The target was a Streptomyces toxin of the RelE/ParE family, from a type II toxin-antitoxin system: MSFDDLWVWEYVFHAEDEISYSRLVRDEVKDIADQLVEMANLGIDPAELGEPTSGTARRHDLPCGGWFTTQSLPYSRPPLLAVVEVVPPFHPL

The starting design was an 89-residue minibinder: LRELIKALKEIIEKIKKAKNADDLLPLVKEAIKKTKENGQFVPDALDIAIFQWQQNKEEGGDEEGFFKRSARILILLLGDMIPKLKREL

In silico complex, binder last:
């Protein structure tokens, strides 16, 4: 399939609950997640991007000082980059 | 690894029949246990799901929506492991 499942990203579980992070954090996650999906759609393995964790997830630092964690699901249809956790900075800027 | 693959498939089918998140918890714990027993990496998302489910319940969130979304993602997570394990056979 020529459109053989372009990657998408989404918040999963409780990660979209905005009670734990600001709009700045949300915008930064979106910017980076969009770039990760764009790279995945160019053939770069998103499971190799970001910093390794003790498991299969990858950590991505935010410019504001927080980070978020992705779990790559390449066999999902469409392939999914799941944002499973968002950790805002301790001190608001 | 064939035994793990079989166990994961069985757990996936049980998740499809689950009626609420409390049905999911022992299934997720069983998946974690079987994966560790076979020397494989456990997806961090499984532990995160348990923690976030408890937080959603404590905060009075939409339990039905959270359950349905969590069940779908758990099926995808476990299902994604199976092709990876088959490549090692």
């Amino acid at each position: 399939m020529s459109f053989d499942d372009l990657w998408v990203w989404e918040y999963v579980f409780h990660a979209e609950d905005e009670i734990s992070y600001s709009r700045l954090v949300r915008d930064e996650v979106k910017d980076i997640a969009d770039q990760l999906v764009e790279m995945a759609n160019l053939g770069i393995d998103p499971a190799e991007l970001g910093e390794p964790t003790s498991g299969t997830a990858r950590r991505h630092d935010l410019p504001c000082g927080g980070w978020f964690t992705t779990q790559s699901l390449p066999y999902s249809r469409p392939p999914l980059l799941a944002v499973v956790e968002v950790v805002p900075p301790f001190h608001p800027l | 690894l064939r035994e793990l693959i079989k166990a994961l498939k069985e757990i996936i089918e049980k998740i499809k029949k689950a009626k609420n998140a409390d049905d999911l918890l022992p299934l997720v714990k069983e998946a974690i246990k079987k994966t560790k027993e076979n020397g494989q990496f456990v997806p961090d998302a499984l532990d995160i799901a348990i923690f976030q489910w408890q937080q959603n319940k404590e905060e009075g969130g939409d339990e039905e929506g959270f359950f349905k979304r969590s069940a779908r993602i758990l099926i995808l997570l476990l299902g994604d492991m199976i092709p990876k394990l088959k490549r090692e056979l």

The site on the target included strand residues Gln71, Leu73, Leu80, Ala82 and Val84, a short helical stretch with Asp17 and Glu18, and loops at Val12 to His14, Thr53 to Ala57 and Pro74 to Arg77. All structures and binding outcomes here were computed, not measured. Each design was compared with its parent, the best binder up to that point.

## Design 1: Ala49 and Ile73

Glycine went in place of the binder's Ala49 and leucine in place of its Ile73. The parent had no reliable pose, so its contacts were unknown. The variant was predicted to bind about as well. It could not be placed reliably either, and neither mutation was kept.

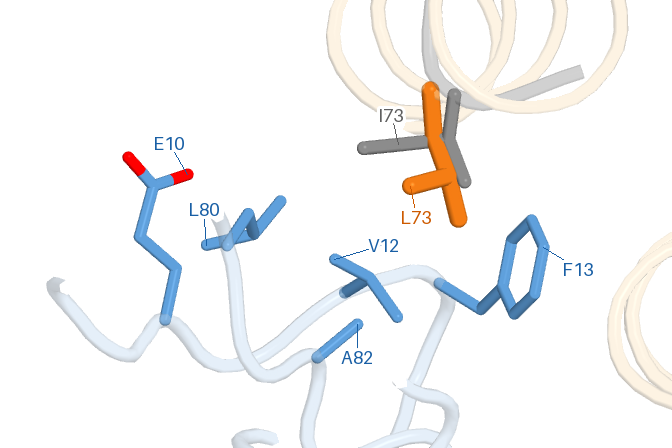
Leucine (orange) in place of Ile73 (gray), with target residues in blue, including Val12, Phe13 and Leu80. Dashes in these pictures mark polar contacts in a single prediction; the text goes by what most predictions agree on, which may be fewer bonds.

## Design 2: Ala45

Next came arginine in place of Ala45, in the binder's third helix. Modelled binding after this mutation was weaker. With both poses uncertain, no contact could explain why.

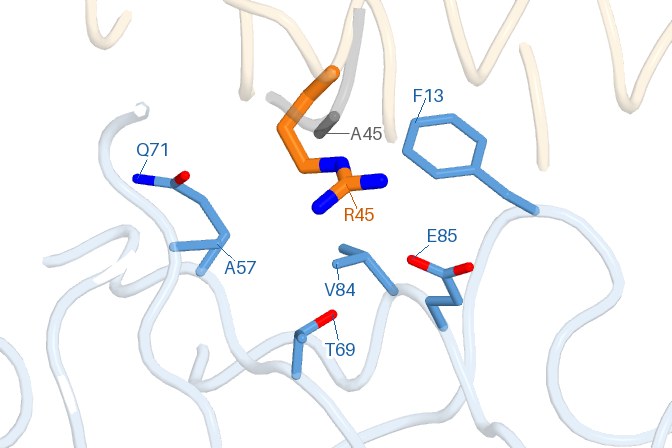
Arginine in place of Ala45, with the target's Phe13, Gln71 and Val84.

## Design 3: Asp44

Glutamate in place of Asp44, in the same helix, lengthened an acidic side chain. Predicted affinity held about level. The pose remained unresolved, and aspartate stayed.

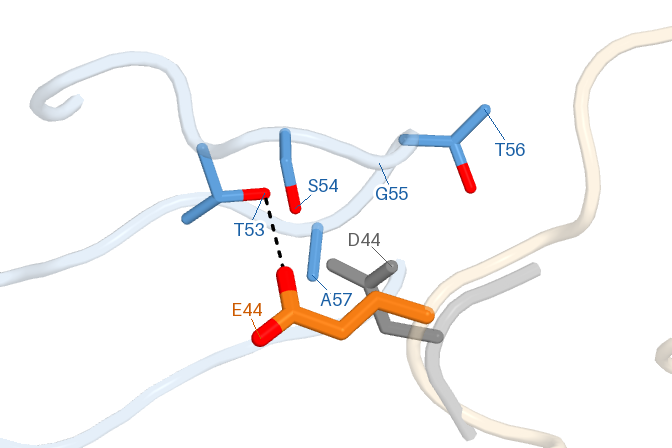
Glutamate in place of Asp44, with the target's Thr53 to Ala57.

## Design 4: Leu76

Arginine in place of Leu76 put a charge at a hydrophobic position in the binder's fourth helix. Binding was expected to be poorer. No trustworthy pose was available to suggest a cause.

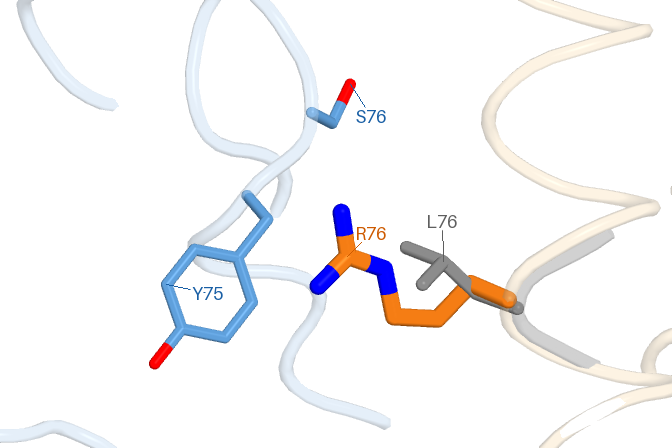
Arginine in place of Leu76, the old binder overlaid on the new pose, with the target's Tyr75 and Ser76.

## Design 5: Gln52

Asparagine in place of Gln52 shortened an amide side chain in the third helix. This variant was predicted to bind more weakly than the parent. Reach may have mattered, though neither pose was dependable enough to tell.

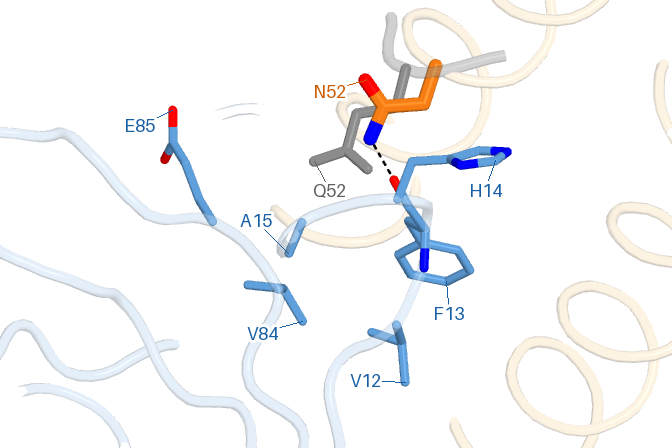
Asparagine in place of Gln52, with the target's Phe13, His14 and Val84.

## Design 6: Ile73

Phenylalanine went in place of Ile73, a fourth-helix residue whose contacts were still unknown. Computed binding was far stronger, and this design became the parent.

The binder now had a well-defined pose, with Phe73 against the target's Val12, Phe13, Leu73, Leu80, Ala82 and Val84. A broad aromatic ring probably covered this hydrophobic patch in a way that isoleucine, or the leucine in design 1, could not.

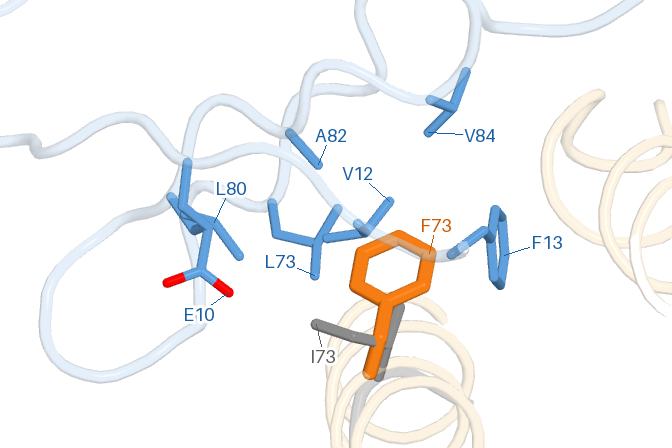
Phenylalanine in place of Ile73, with the target's Val12, Phe13, Leu73, Leu80, Ala82 and Val84.

## Design 7: Pro43

Threonine went in place of Pro43, a loop residue that grazed the target's Thr56 and Gln71. Predicted affinity fell.

Threonine hydrogen-bonded to target Gln71, but the backbone of binder Asp44 and Ala45 stopped doing so, and Ala45 left target Phe13. Proline's rigidity may have held the start of the third helix in position.

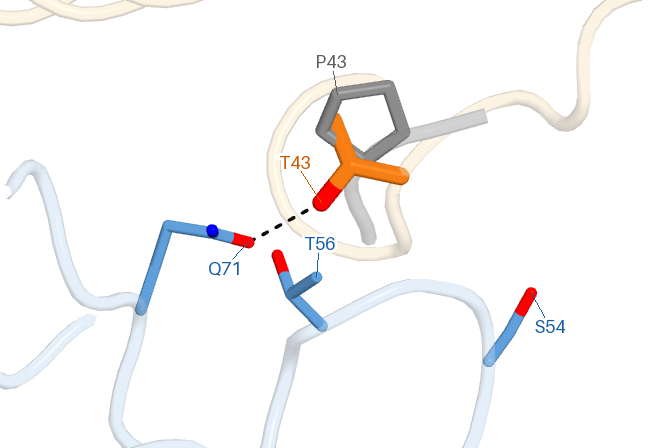
Threonine in place of Pro43, with the target's Ser54, Thr56 and Gln71.

## Design 8: Leu77

Isoleucine went in place of Leu77, which rested on the target's Gln71 and Leu73 from the fourth helix. Binding was expected to be much poorer.

Isoleucine touched target Phe13 and Leu73, while binder Phe73 lost target Leu73 and binder Ala45 lost its backbone bond to target Gln71. Branching closer to the backbone apparently disturbed the surrounding fit.

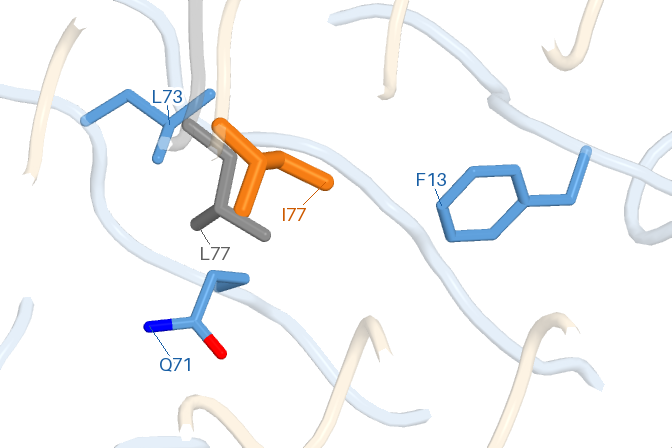
Isoleucine in place of Leu77, with the target's Phe13, Gln71 and Leu73.

## Design 9: Ala45

Tryptophan went in place of Ala45, which lay against the target's Phe13 and Gln71 and made a backbone hydrogen bond to the latter. The variant was predicted to bind far more weakly. The pose became uncertain, suggesting there was no room for so large a ring.

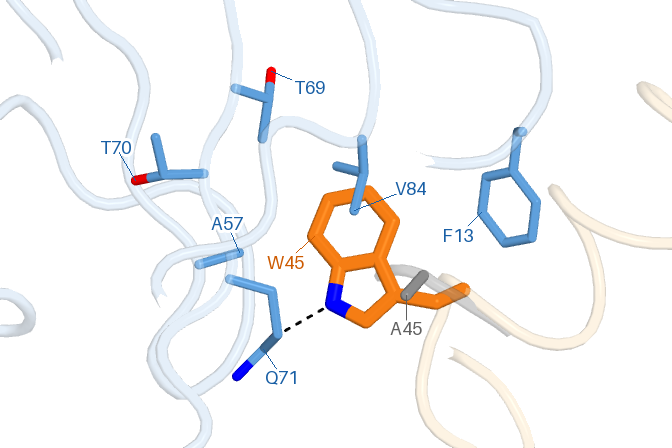
Tryptophan in place of Ala45, with the target's Phe13, Thr69 and Gln71.

## Design 10: Pro83

Glutamate went in place of Pro83, a fourth-helix residue touching the target's Tyr75. Modelled binding was stronger, and the mutation was carried forward.

Glutamate kept that contact. Farther away, binder Arg69 gained packing with target His14 and Ala15 and a salt bridge to target Glu18, though some other contacts were lost. Proline lacks the backbone hydrogen that helices use for bonding, so replacing it may have steadied this helix.

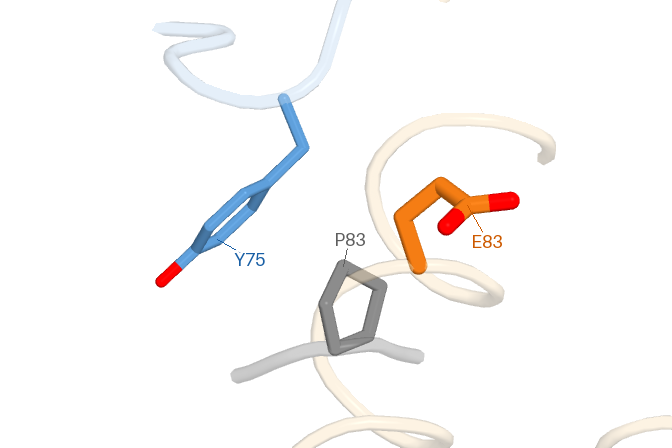
Glutamate in place of Pro83, with the target's Tyr75.

## Design 11: Glu59

Tyrosine went in place of Glu59, a third-helix residue with no lasting target contact. Predicted affinity was essentially unchanged. The ring found no consistent partner either, and the parent stayed.

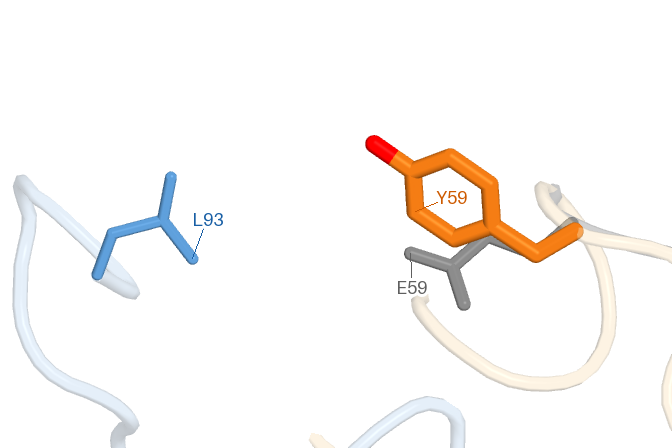
Tyrosine in place of Glu59, with the target's Leu93.

## Design 12: Glu59

Arginine in place of Glu59 reversed the charge at the same unengaged position. Binding was expected to be comparable. Arginine hydrogen-bonded to the target's His14, but perhaps gained little over bonding to water, and it was not kept.

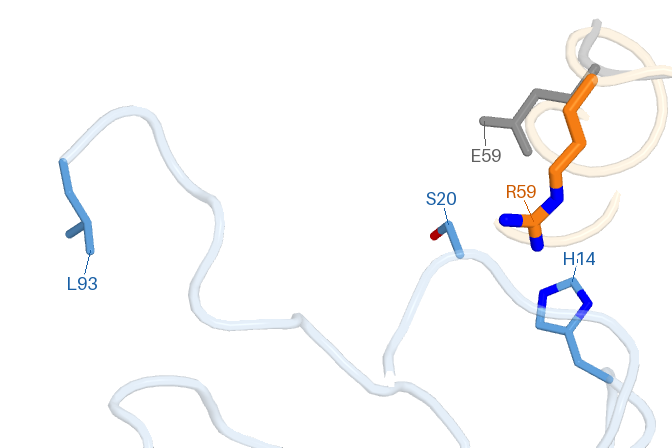
Arginine in place of Glu59, with the target's His14, Ser20 and Leu93.

## Design 13: Glu83

Isoleucine went in place of Glu83, which leaned on the target's Tyr75. This variant was predicted to bind much more weakly than the parent.

The tyrosine contact survived, as it had with proline, so it did not explain the result. Elsewhere, binder Gln52 rearranged its hydrogen bonds, losing the one to the backbone of target Val84. Glutamate may suit this helical position better than either nonpolar residue.

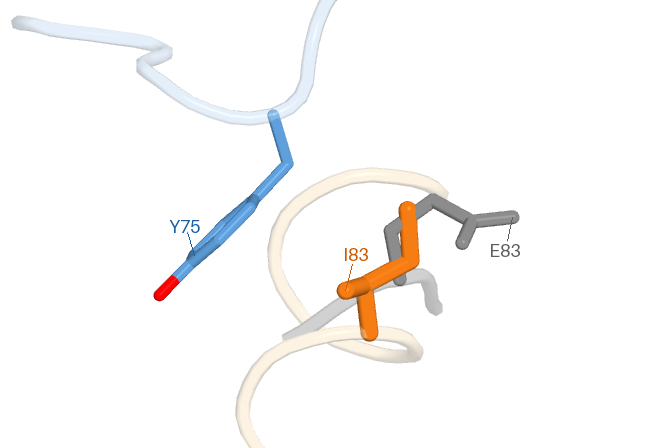
Isoleucine in place of Glu83, with the target's Tyr75.

## Design 14: Asp62

Asparagine went in place of Asp62, a loop residue near the like charge of the target's Glu18. Computed binding was about the same, so aspartate stayed.

A hydrogen bond replaced the repulsive pairing, but binder Ile48 lost target Phe13 and binder Phe73 lost target Leu80. These changes may have cancelled out.

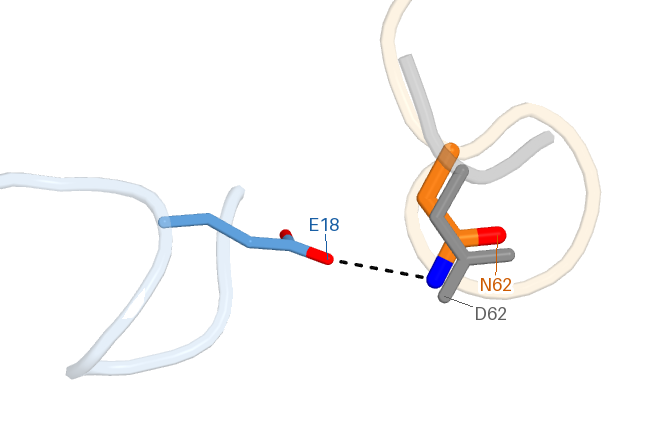
Asparagine in place of Asp62, with the target's Glu18.

## Design 15: Phe51 and Leu77

This design had glutamate in place of Phe51, which brushed target Glu85, and methionine in place of Leu77, which rested on target Leu73. Predicted affinity declined.

Glutamate made no stable contact, while methionine reached target Gln71 and Leu73. Binder Arg69 moved its salt bridge from target Glu18 to Asp17 and lost nearby packing. Neither mutation could be blamed alone.

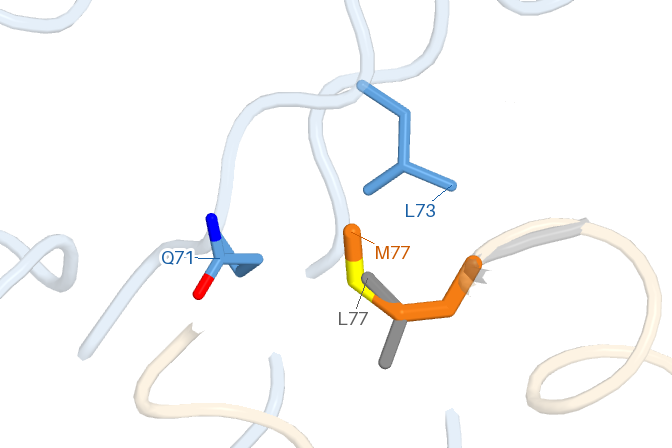
Methionine in place of Leu77, with the target's Gln71 and Leu73.

## Design 16: Ala45 and Phe73

Valine went in place of Ala45, whose backbone bonded to target Gln71, and isoleucine in place of Phe73, which spanned the hydrophobic patch. Binding was expected to be far poorer.

Valine touched target Phe13 and Gln71 without the backbone bond, and isoleucine reached only target Val12 and Phe13. Design 6 suggested that losing the ring was costly, while valine's share remained unclear.

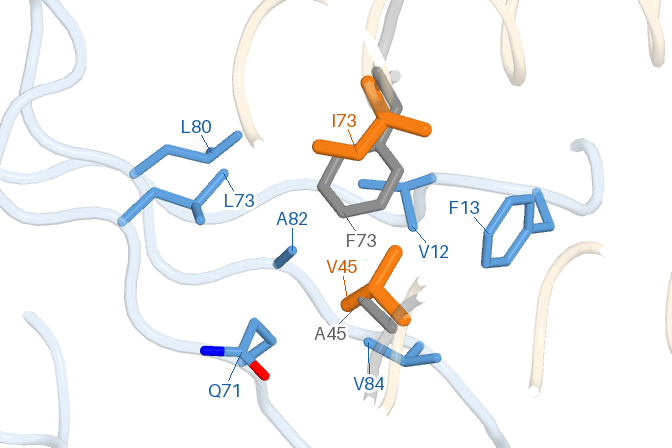
Isoleucine in place of Phe73 and valine in place of Ala45, with the target's Val12, Phe13, Gln71 and Leu73.

## Design 17: Phe41 and Ala49

Isoleucine went in place of Phe41, a loop residue with no regular target contact, and phenylalanine in place of Ala49, which met target Phe13 from the third helix. The variant was predicted to bind more strongly and became the parent.

Isoleucine settled against target Gly55 and Thr56, and the new phenylalanine against target Phe13. Binder Ala45 also regained its contact with that target ring. Loop packing, aromatic contact or both could have been responsible.

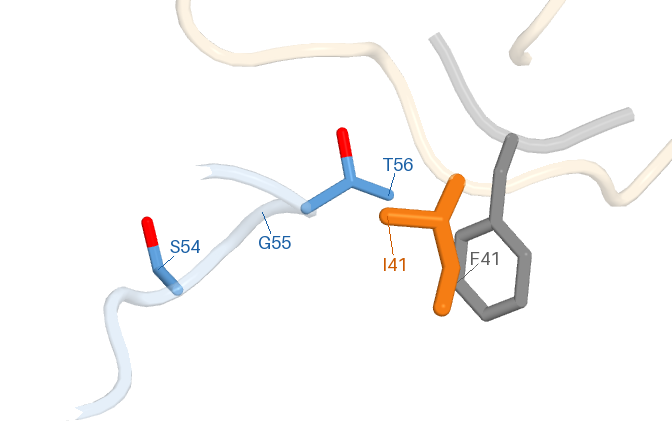
Isoleucine in place of Phe41, with the target's Ser54, Gly55 and Thr56.

## Design 18: Val42 and Leu76

Glutamate went in place of Val42, which skimmed target Gly55 and Thr56, and phenylalanine in place of Leu76, which lightly touched target Leu73, Ser76 and Leu80. Modelled binding was weaker.

Both new side chains made only glancing contact, while binder Ile41 lost target Gly55 and binder Ala45 lost target Phe13. Either mutation might have unsettled that packing.

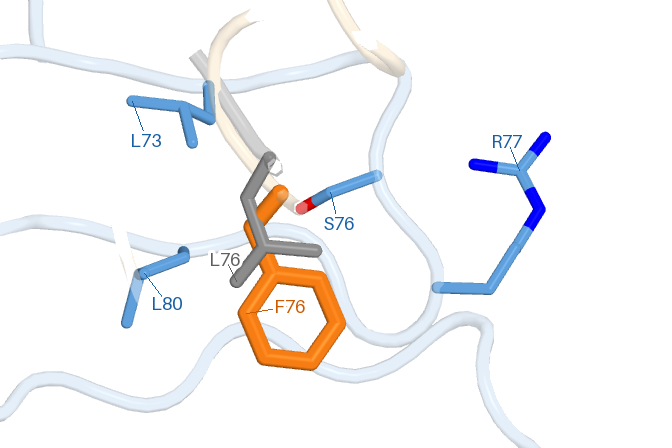
Phenylalanine in place of Leu76, with the target's Leu73, Ser76, Arg77 and Leu80.

## What the predictions favored

Design 17 was the best overall, with a well-defined interface and far stronger predicted binding than the start. It carried the mutations to Ile41, Phe49, Phe73 and Glu83: LRELIKALKEIIEKIKKAKNADDLLPLVKEAIKKTKENGQIVPDALDIFIFQWQQNKEEGGDEEGFFKRSARFLILLLGDMIEKLKREL

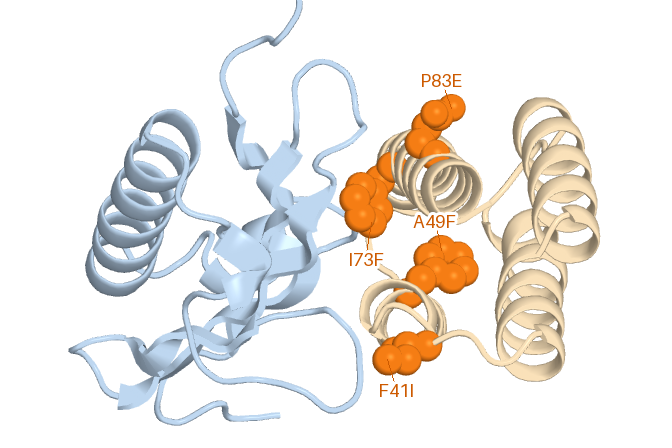
The whole final complex, with the target pale blue, the binder pale orange and side chains that differ from the start as orange spheres.

Above all, the predictions favored phenylalanine at binder position 73, covering the target's hydrophobic patch, with leucine beside it at 77. The binder's Ala45, Ile48, Phe49 and Phe66 gathered around target Phe13, and its Ile41 met the target's Gly55 and Thr56. Binder Ile41 and Phe49 were supported only as a pair.

Polar contacts framed this core. Binder Asp44 hydrogen-bonded to the target's Thr53 to Ala57 loop, and the backbone after binder Pro43 bonded to target Gln71. Glutamine at binder position 52 reached the backbone of target His14 and Val84, and glutamate was preferred at 83, beside target Tyr75.

The predictions argued against bulk at binder position 45, a shorter amide at 52, threonine at 43, arginine at 76, and isoleucine at 73, 77 or 83. Extra hydrogen bonds from positions 59 and 62 brought no clear predicted gain.